# Reading a nanobody interface on an acyl-CoA thioesterase

A glutamate on a helix near the end of the target chain touches three residues of the starting nanobody at once. The target is an acyl-CoA thioesterase from Actinomycetota. The structures and binding effects described here, however plausible, are computed rather than measured.

Target sequence: MRVAWVDTDAGGRIHFTAAFRWAEAAETALRRRLGLLEGWADYPRRRVEAEYRAVLRFEDELTVRIRPERVGRTSITWAWEVLRGEELCVDGRHTVVHVDQEGRPAPLPDRVREGLG

Starting nanobody: EVQLVESGGGLVQAGGSLRLSCAASGFTFSKSLLYWYRQAPGKQRVVVASITKRGTTYYSNSVKGRFTISRDNAKNTVYLQMNSLKPEDTAVYYCARFKFIGGELIDHWGQGTQVTVSS

Structure prediction before any mutation:
Amino acid sequence: MRVAWVDTDAGGRIHFTAAFRWAEAAETALRRRLGLLEGWADYPRRRVEAEYRAVLRFEDELTVRIRPERVGRTSITWAWEVLRGEELCVDGRHTVVHVDQEGRPAPLPDRVREGLG
Amino acid sequence: EVQLVESGGGLVQAGGSLRLSCAASGFTFSKSLLYWYRQAPGKQRVVVASITKRGTTYYSNSVKGRFTISRDNAKNTVYLQMNSLKPEDTAVYYCARFKFIGGELIDHWGQGTQVTVSS
């Protein structure tokens, strides 16, 4: 993929939030591939973090990689990387928690735990 | 080597039934989540159904109530019973299994079996 104009700030570098949108898109693509989109609205984010290592600019060619780093009883921590060629430019994590209809943490469904484990 | 071999596809009239089979080898079948996907002409491959090692099933909304996934761990075989077939069910049906190895998702697919539903 390429850095779009909308992903940049006034200085011509990526907006600091752009990597989180790319990581979410990568997570969604993986969930679609694995048949895990149904019920995904029940996984609010608990924590996000990122480390910015190299500057990304408009029209840079990117690869986004994502993996389930930890699959707990009620939560999943996703680890992701944004690469330009082989250069690691941004890496980070986000943690989601499965919740029941009342918004309380609940065990991951079997198909989620088995599909990601 | 992982192998997944689908069978049971064919031509059927709308309202009819078919049963697909997927014979699996090269992995511990009884401990694996198994999937059926389909790919209609000009469309992307999409999930149809899955079954966990404990037998818990998932179905896409388009097939709920008409399709039933099942497994026979003694025969290393996963099945898809397709009832009340519609022309919209016309697709190549694939058996699939996924595994994360070293943080990389490794996917295994069968070669697919054609299902054609005529009106």

That glutamate is target E114. Numbering runs sequentially along each chain, without an antibody numbering scheme. Every replacement is made in the binder, and each mutant is compared with its parent, the best design so far.

## The binding loops and the target's C-terminal region

Problem: Is binding preserved in the L34M mutant?

Solution: Yes, predicted binding is essentially preserved, and the parent stays. Neither leucine nor methionine at this CDR1 position makes a lasting target contact, which probably explains the indifference.

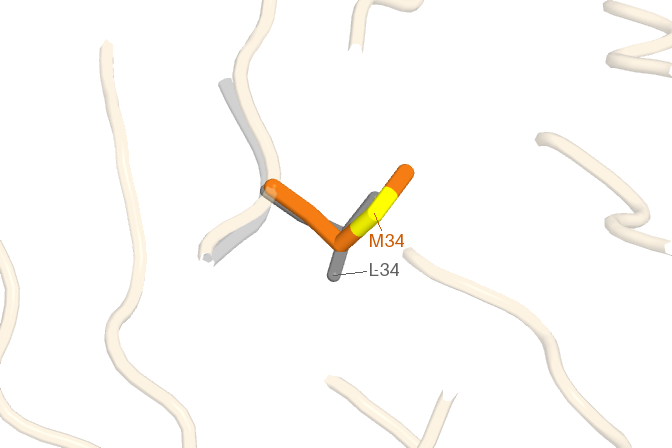
L34M has no target residue near enough to draw; close-ups show the old side chain in gray, the new in orange and target residues in blue. Only one of the repeated predictions is pictured each time, with dashes for its possible hydrogen bonds; some don't hold up in repeat predictions, and the text doesn't count them.

Problem: Should F100W go into affinity maturation?

Solution: Yes, it is predicted to boost binding and becomes the parent. In CDR3, phenylalanine rests against target L30, L34, P68 and L116. Tryptophan exchanges target L34 for R67 and hydrogen-bonds to the target G115 backbone. Its larger ring and NH donor plausibly suit this greasy patch with a polar edge. Binder R54 also gains a salt bridge to target D110.

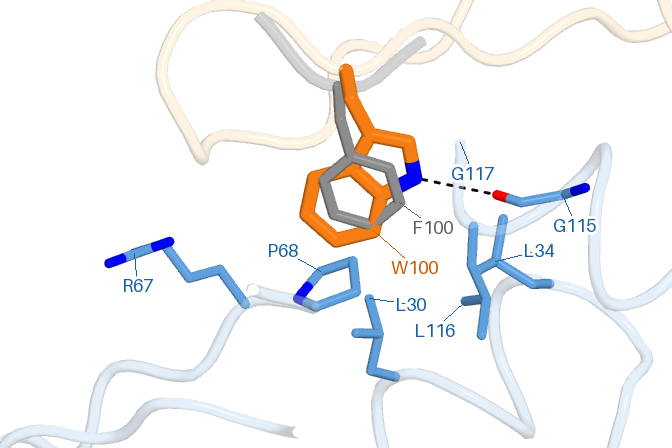
F100W with target L30, L34, R67, P68, G115 and L116.

Problem: Would Y58F outcompete the parent for the target?

Solution: Plausibly not; they are modelled as evenly matched, so tyrosine stays. This CDR2 ring still lies against target E38 and R111 but loses its hydrogen bond to E38, suggesting that the hydroxyl adds little.

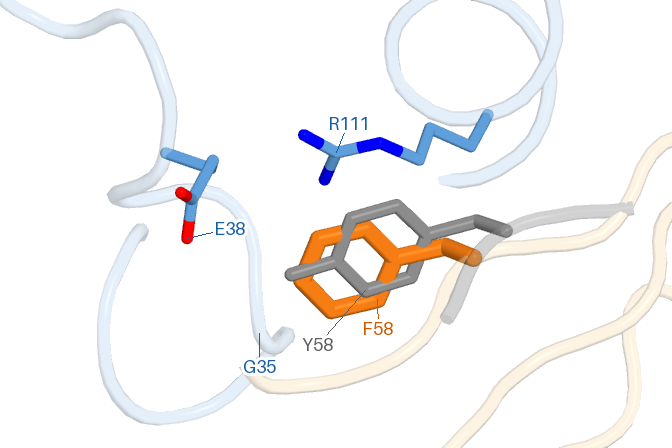
Y58F with target G35, E38 and R111.

Problem: Is L33N a gain-of-binding mutant?

Solution: No, it loses predicted binding. In CDR1, leucine's packing against target E114 gives way to a hydrogen bond with that residue's backbone. Binder T52, R54 and T56 gain interactions with the same glutamate, but T52 leaves target D110 and R111, and binder Y35 loses its hydrogen bond to target L34. The new contacts apparently do not repay these losses.

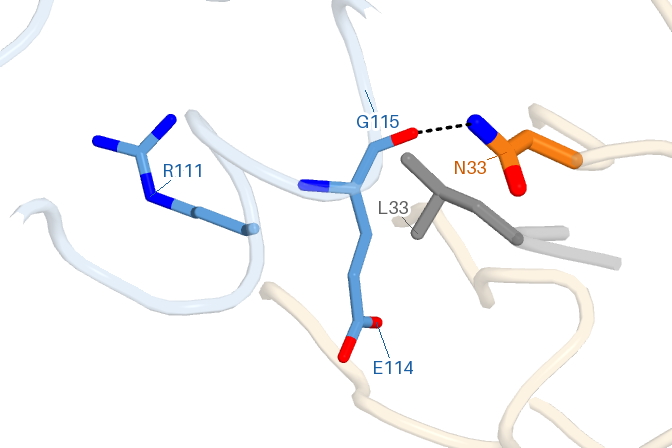
L33N with target R111, E114 and G115.

Problem: Does T52H disrupt association with the target?

Solution: Yes, predicted association is severely disrupted. The small CDR2 threonine nestles against target D110, R111 and E114. The mutant cannot be placed reliably, so crowding by the ring is only a possible explanation.

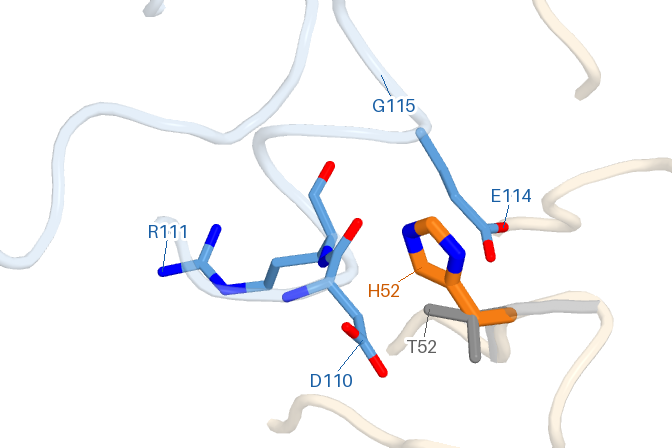
T52H laid onto the parent's pose, with target D110, R111 and E114.

Problem: Does K53I raise, lower or preserve binding?

Solution: It lowers predicted binding. Both CDR2 residues touch target E114 and hydrogen-bond to it through their own backbone, so the contacts do not explain the drop. Losing a positive charge near a glutamate may contribute.

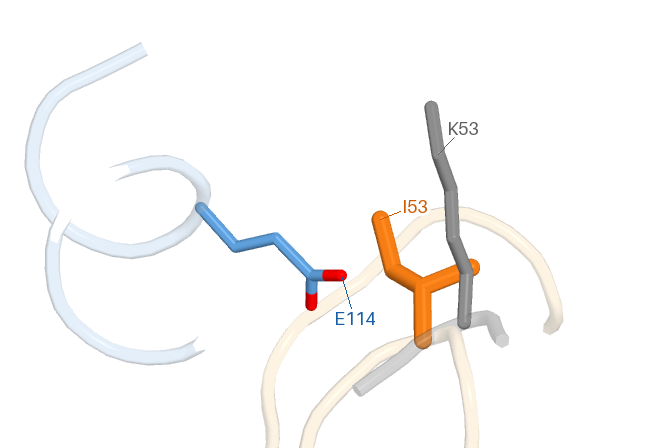
K53I with target E114.

Problem: Does binding survive the W100D replacement?

Solution: It is predicted to fall sharply, and no trustworthy pose emerges. Tryptophan covers target L30, R67, P68 and L116. A short, charged aspartate presumably can neither cover that surface nor donate a hydrogen bond to target G115.

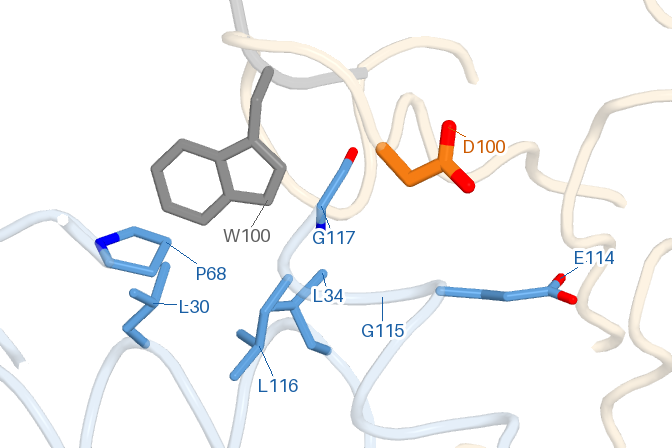
W100D laid onto the parent's pose, with target L30, P68, G115 and L116.

Problem: Does T52Y belong in affinity maturation?

Solution: No, it is expected to undermine binding. Tyrosine keeps target R111 and E114 but loses D110. Nearby, binder K53 stops packing against target E114, binder Y58 leaves target E38, and the salt bridge from binder R54 breaks. The bulky ring seems to unsettle CDR2.

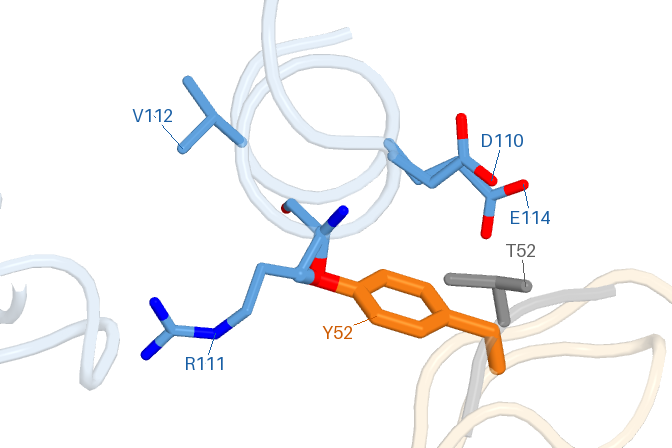
T52Y with target D110, R111, V112 and E114.

## CDR3 beside target R33 and L34

Problem: Would L105W beat the parent to the target?

Solution: No, it is predicted to lose by a wide margin. Leucine lies against target R33 and L34, with its backbone hydrogen-bonded to that arginine. Tryptophan may be too large here, though the mutant's placement is too uncertain to tell.

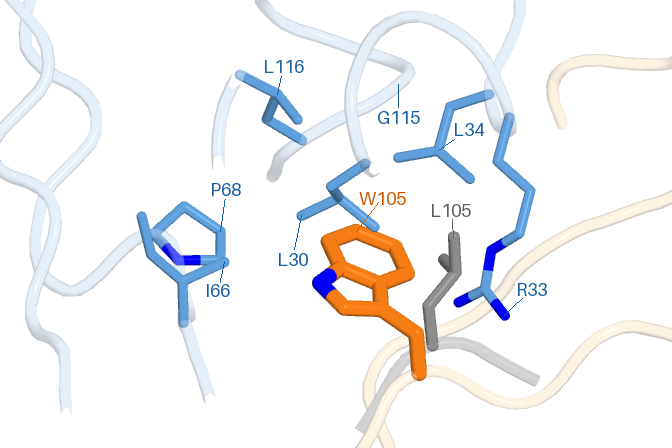
L105W with target L30, R33, L34 and P68.

Problem: Should F98H count as a gain-of-binding mutant?

Solution: Yes, it gains predicted binding and joins F100W in the parent. Both rings touch target L34, while binder L105 stops packing against target R33, so the contacts offer no clear reason. A smaller, more polar ring may simply sit more comfortably here.

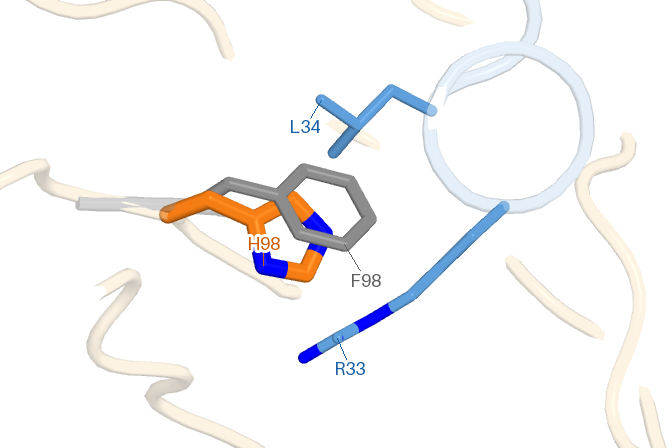
F98H with target R33 and L34.

## CDR2 around target R111

Problem: Does Y58V disrupt association?

Solution: Yes, modelled association weakens. In the current parent, tyrosine spans target G35 and R111, whereas valine reaches only the arginine. It is probably too short to replace the ring.

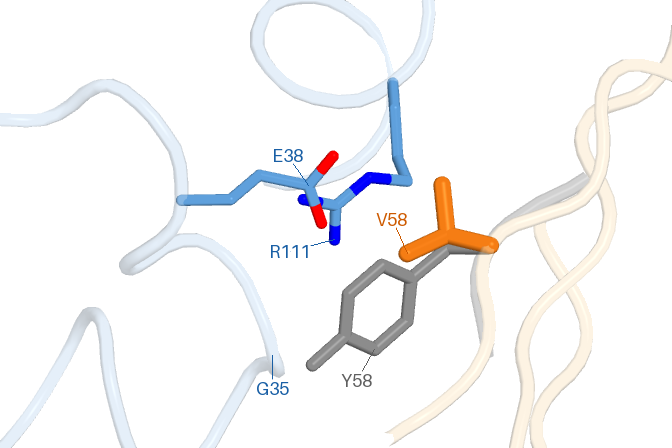
Y58V with target G35, E38 and R111.

Problem: Is binding raised, lowered or preserved by T52E?

Solution: Computed binding is greatly lowered. Glutamate keeps threonine's packing partners and adds a hydrogen bond to the target R111 backbone, but brings negative charge close to target D110 and E114. Binder K53 loses its hydrogen bond and binder R54 its salt bridge. Repulsion likely compounds the size problem suggested by histidine and tyrosine.

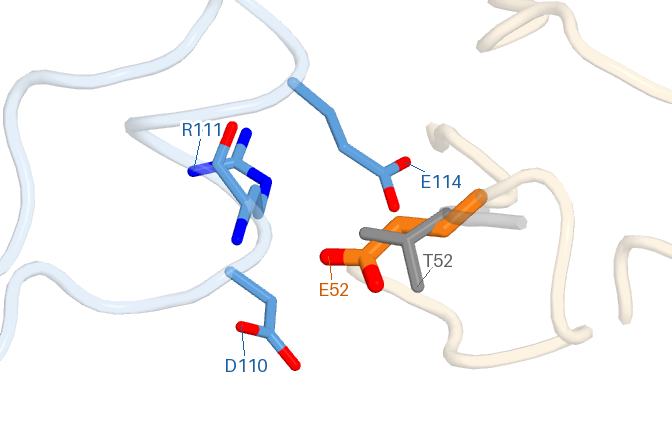
T52E with target D110, R111 and E114.

## Around target L34 and R67

Problem: Is binding preserved with Y35H?

Solution: No, it is predicted to be much reduced. The CDR1 tyrosine presses against target L34 and hydrogen-bonds to its backbone. Histidine only grazes that leucine, apparently lacking the reach for either job.

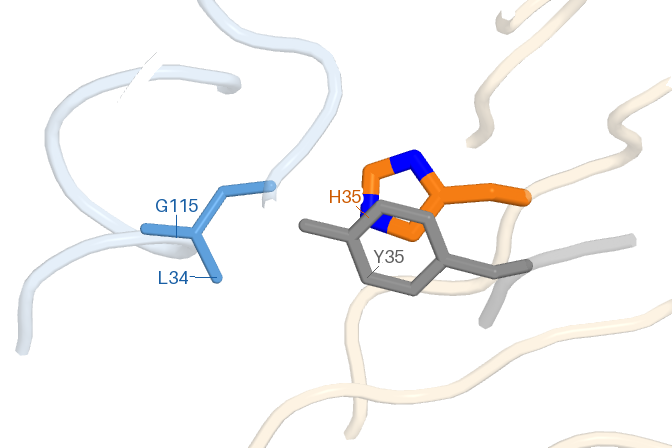
Y35H with target L34 and G115.

Problem: Should G103E be carried into affinity maturation?

Solution: No, it weakens predicted binding. The CDR3 glycine hardly meets target R67; glutamate packs against it, but binder R54 loses its salt bridge to target D110. The loop may also need glycine's backbone freedom.

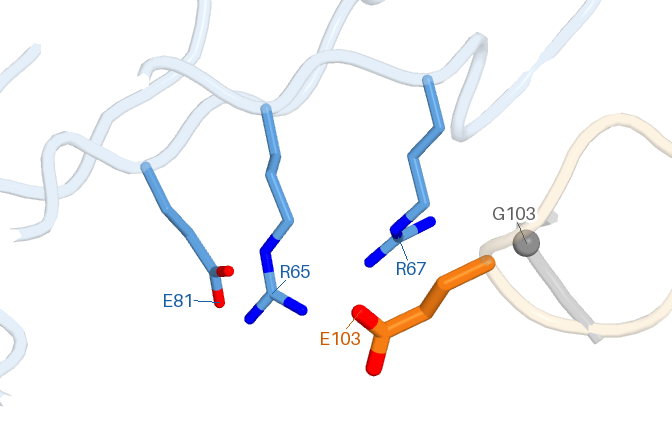
G103E with target R65, R67 and E81.

Problem: Would Y35L outcompete the parent?

Solution: No, it would be expected to lose. Leucine merely brushes target L34 and has no hydroxyl to bond to its backbone. As with histidine, the missing length is a likely cause.

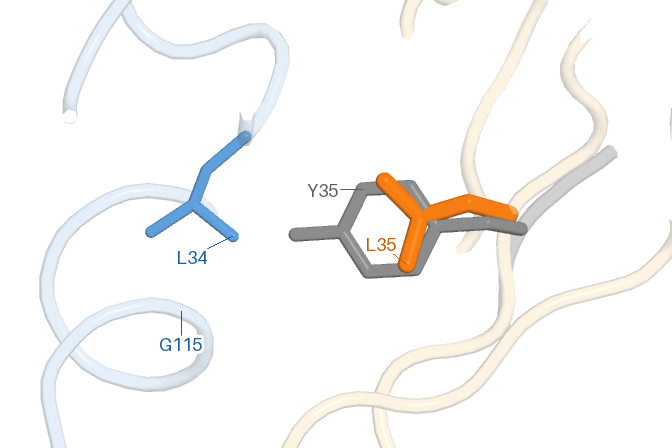
Y35L with target L34 and G115.

## The charges of target E38, R111 and R33

Problem: Is Y58E a gain-of-binding replacement?

Solution: No, computed binding declines. Glutamate forms a salt bridge with target R111, but loses target G35 and sits near the like charge of target E38. Those costs seem to outweigh the new ion pair.

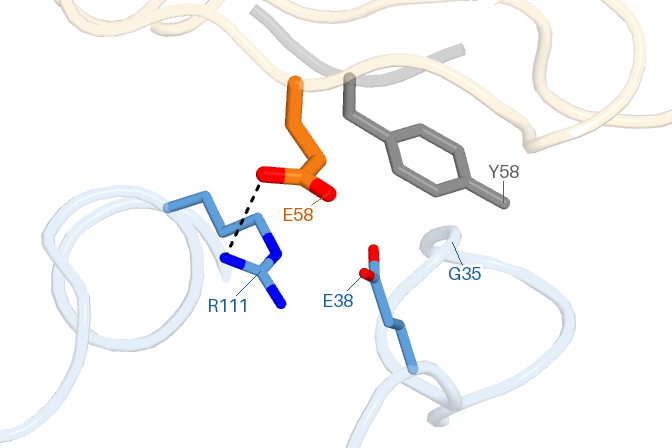
Y58E with target G35, E38 and R111.

Problem: Does Y58I interfere with association?

Solution: Yes, the predicted disruption is large. Like valine, isoleucine keeps target R111 and loses G35, suggesting that hydrophobicity cannot substitute for a flat ring. The contacts do not explain why this penalty is larger.

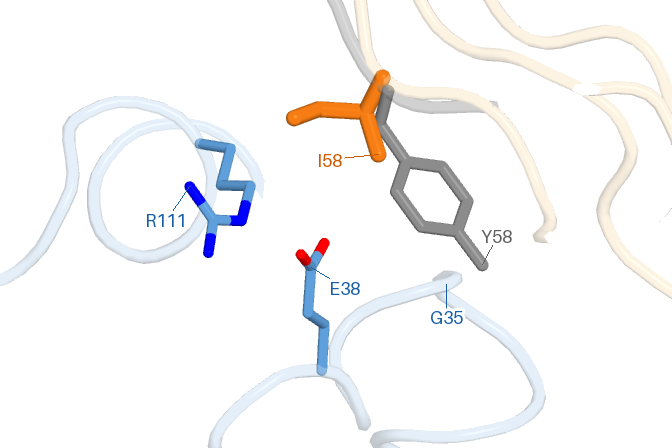
Y58I with target G35, E38 and R111.

Problem: Does Y58R raise binding, lower it or leave it alone?

Solution: It lowers predicted binding steeply. Arginine forms a salt bridge with target E38, but loses target G35 and approaches the positive target R111. This mirrors Y58E: either charge finds both a partner and a likely source of repulsion.

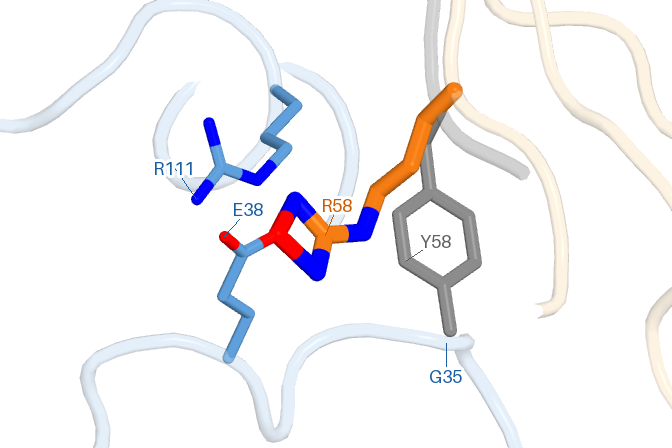
Y58R with target G35, E38 and R111.

Problem: Is binding preserved in the D107E mutant?

Solution: Predicted binding is preserved and improved, and this mutant becomes the parent. Both CDR3 acids form a salt bridge with target R33. Elsewhere, binder T56 gains a hydrogen bond to target D110, and binder framework residue K64 a salt bridge to target E38. The longer side chain may let the nanobody settle differently while keeping its ion pair.

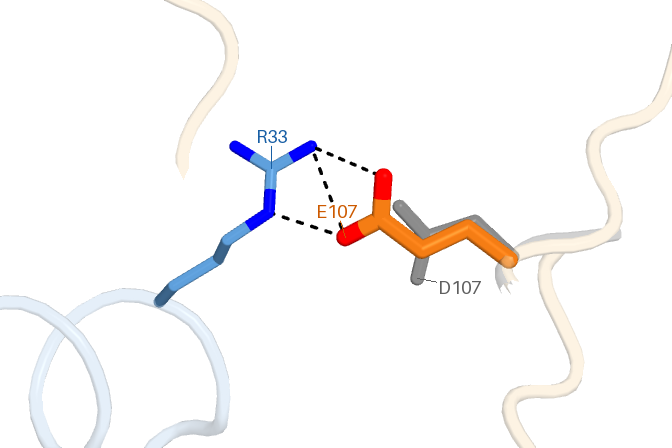
D107E with target R33.

## The whole interface

The best design carries F98H/F100W/D107E. It is predicted to bind far better than the start, with moderate confidence in the modelled interface.

Final nanobody: EVQLVESGGGLVQAGGSLRLSCAASGFTFSKSLLYWYRQAPGKQRVVVASITKRGTTYYSNSVKGRFTISRDNAKNTVYLQMNSLKPEDTAVYYCARHKWIGGELIEHWGQGTQVTVSS

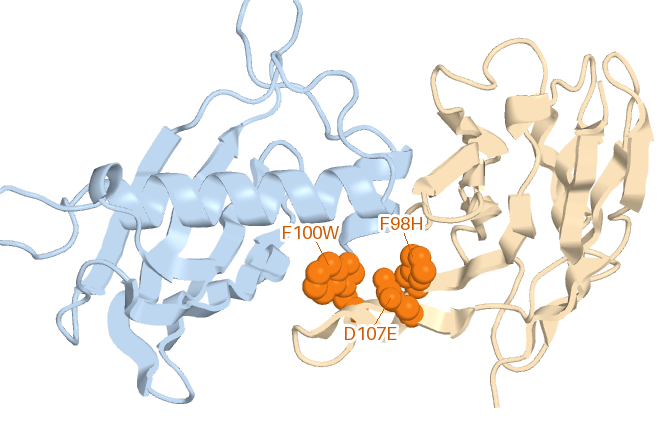
The final complex, with the target pale blue, the binder pale orange and side chains that differ from the start as orange spheres.

The predictions favor tryptophan at binder position 100, covering target L30, R67, P68 and L116, and tyrosine at 35, reaching target L34. Along the helix bearing target E114, they favor a small threonine at binder position 52, supported by binder L33 and K53. Binder position 58 suits a neutral aromatic ring between the opposite charges of target E38 and R111.

In CDR3, they favor glutamate at 107 opposite target R33, glycine at 103, histidine at 98 and leucine at 105, although the last two make no steady contact in the final model. They argue against bulky or acidic residues at binder position 52, charged or branched aliphatic ones at 58, shorter side chains at 35, aspartate at 100 and tryptophan at 105.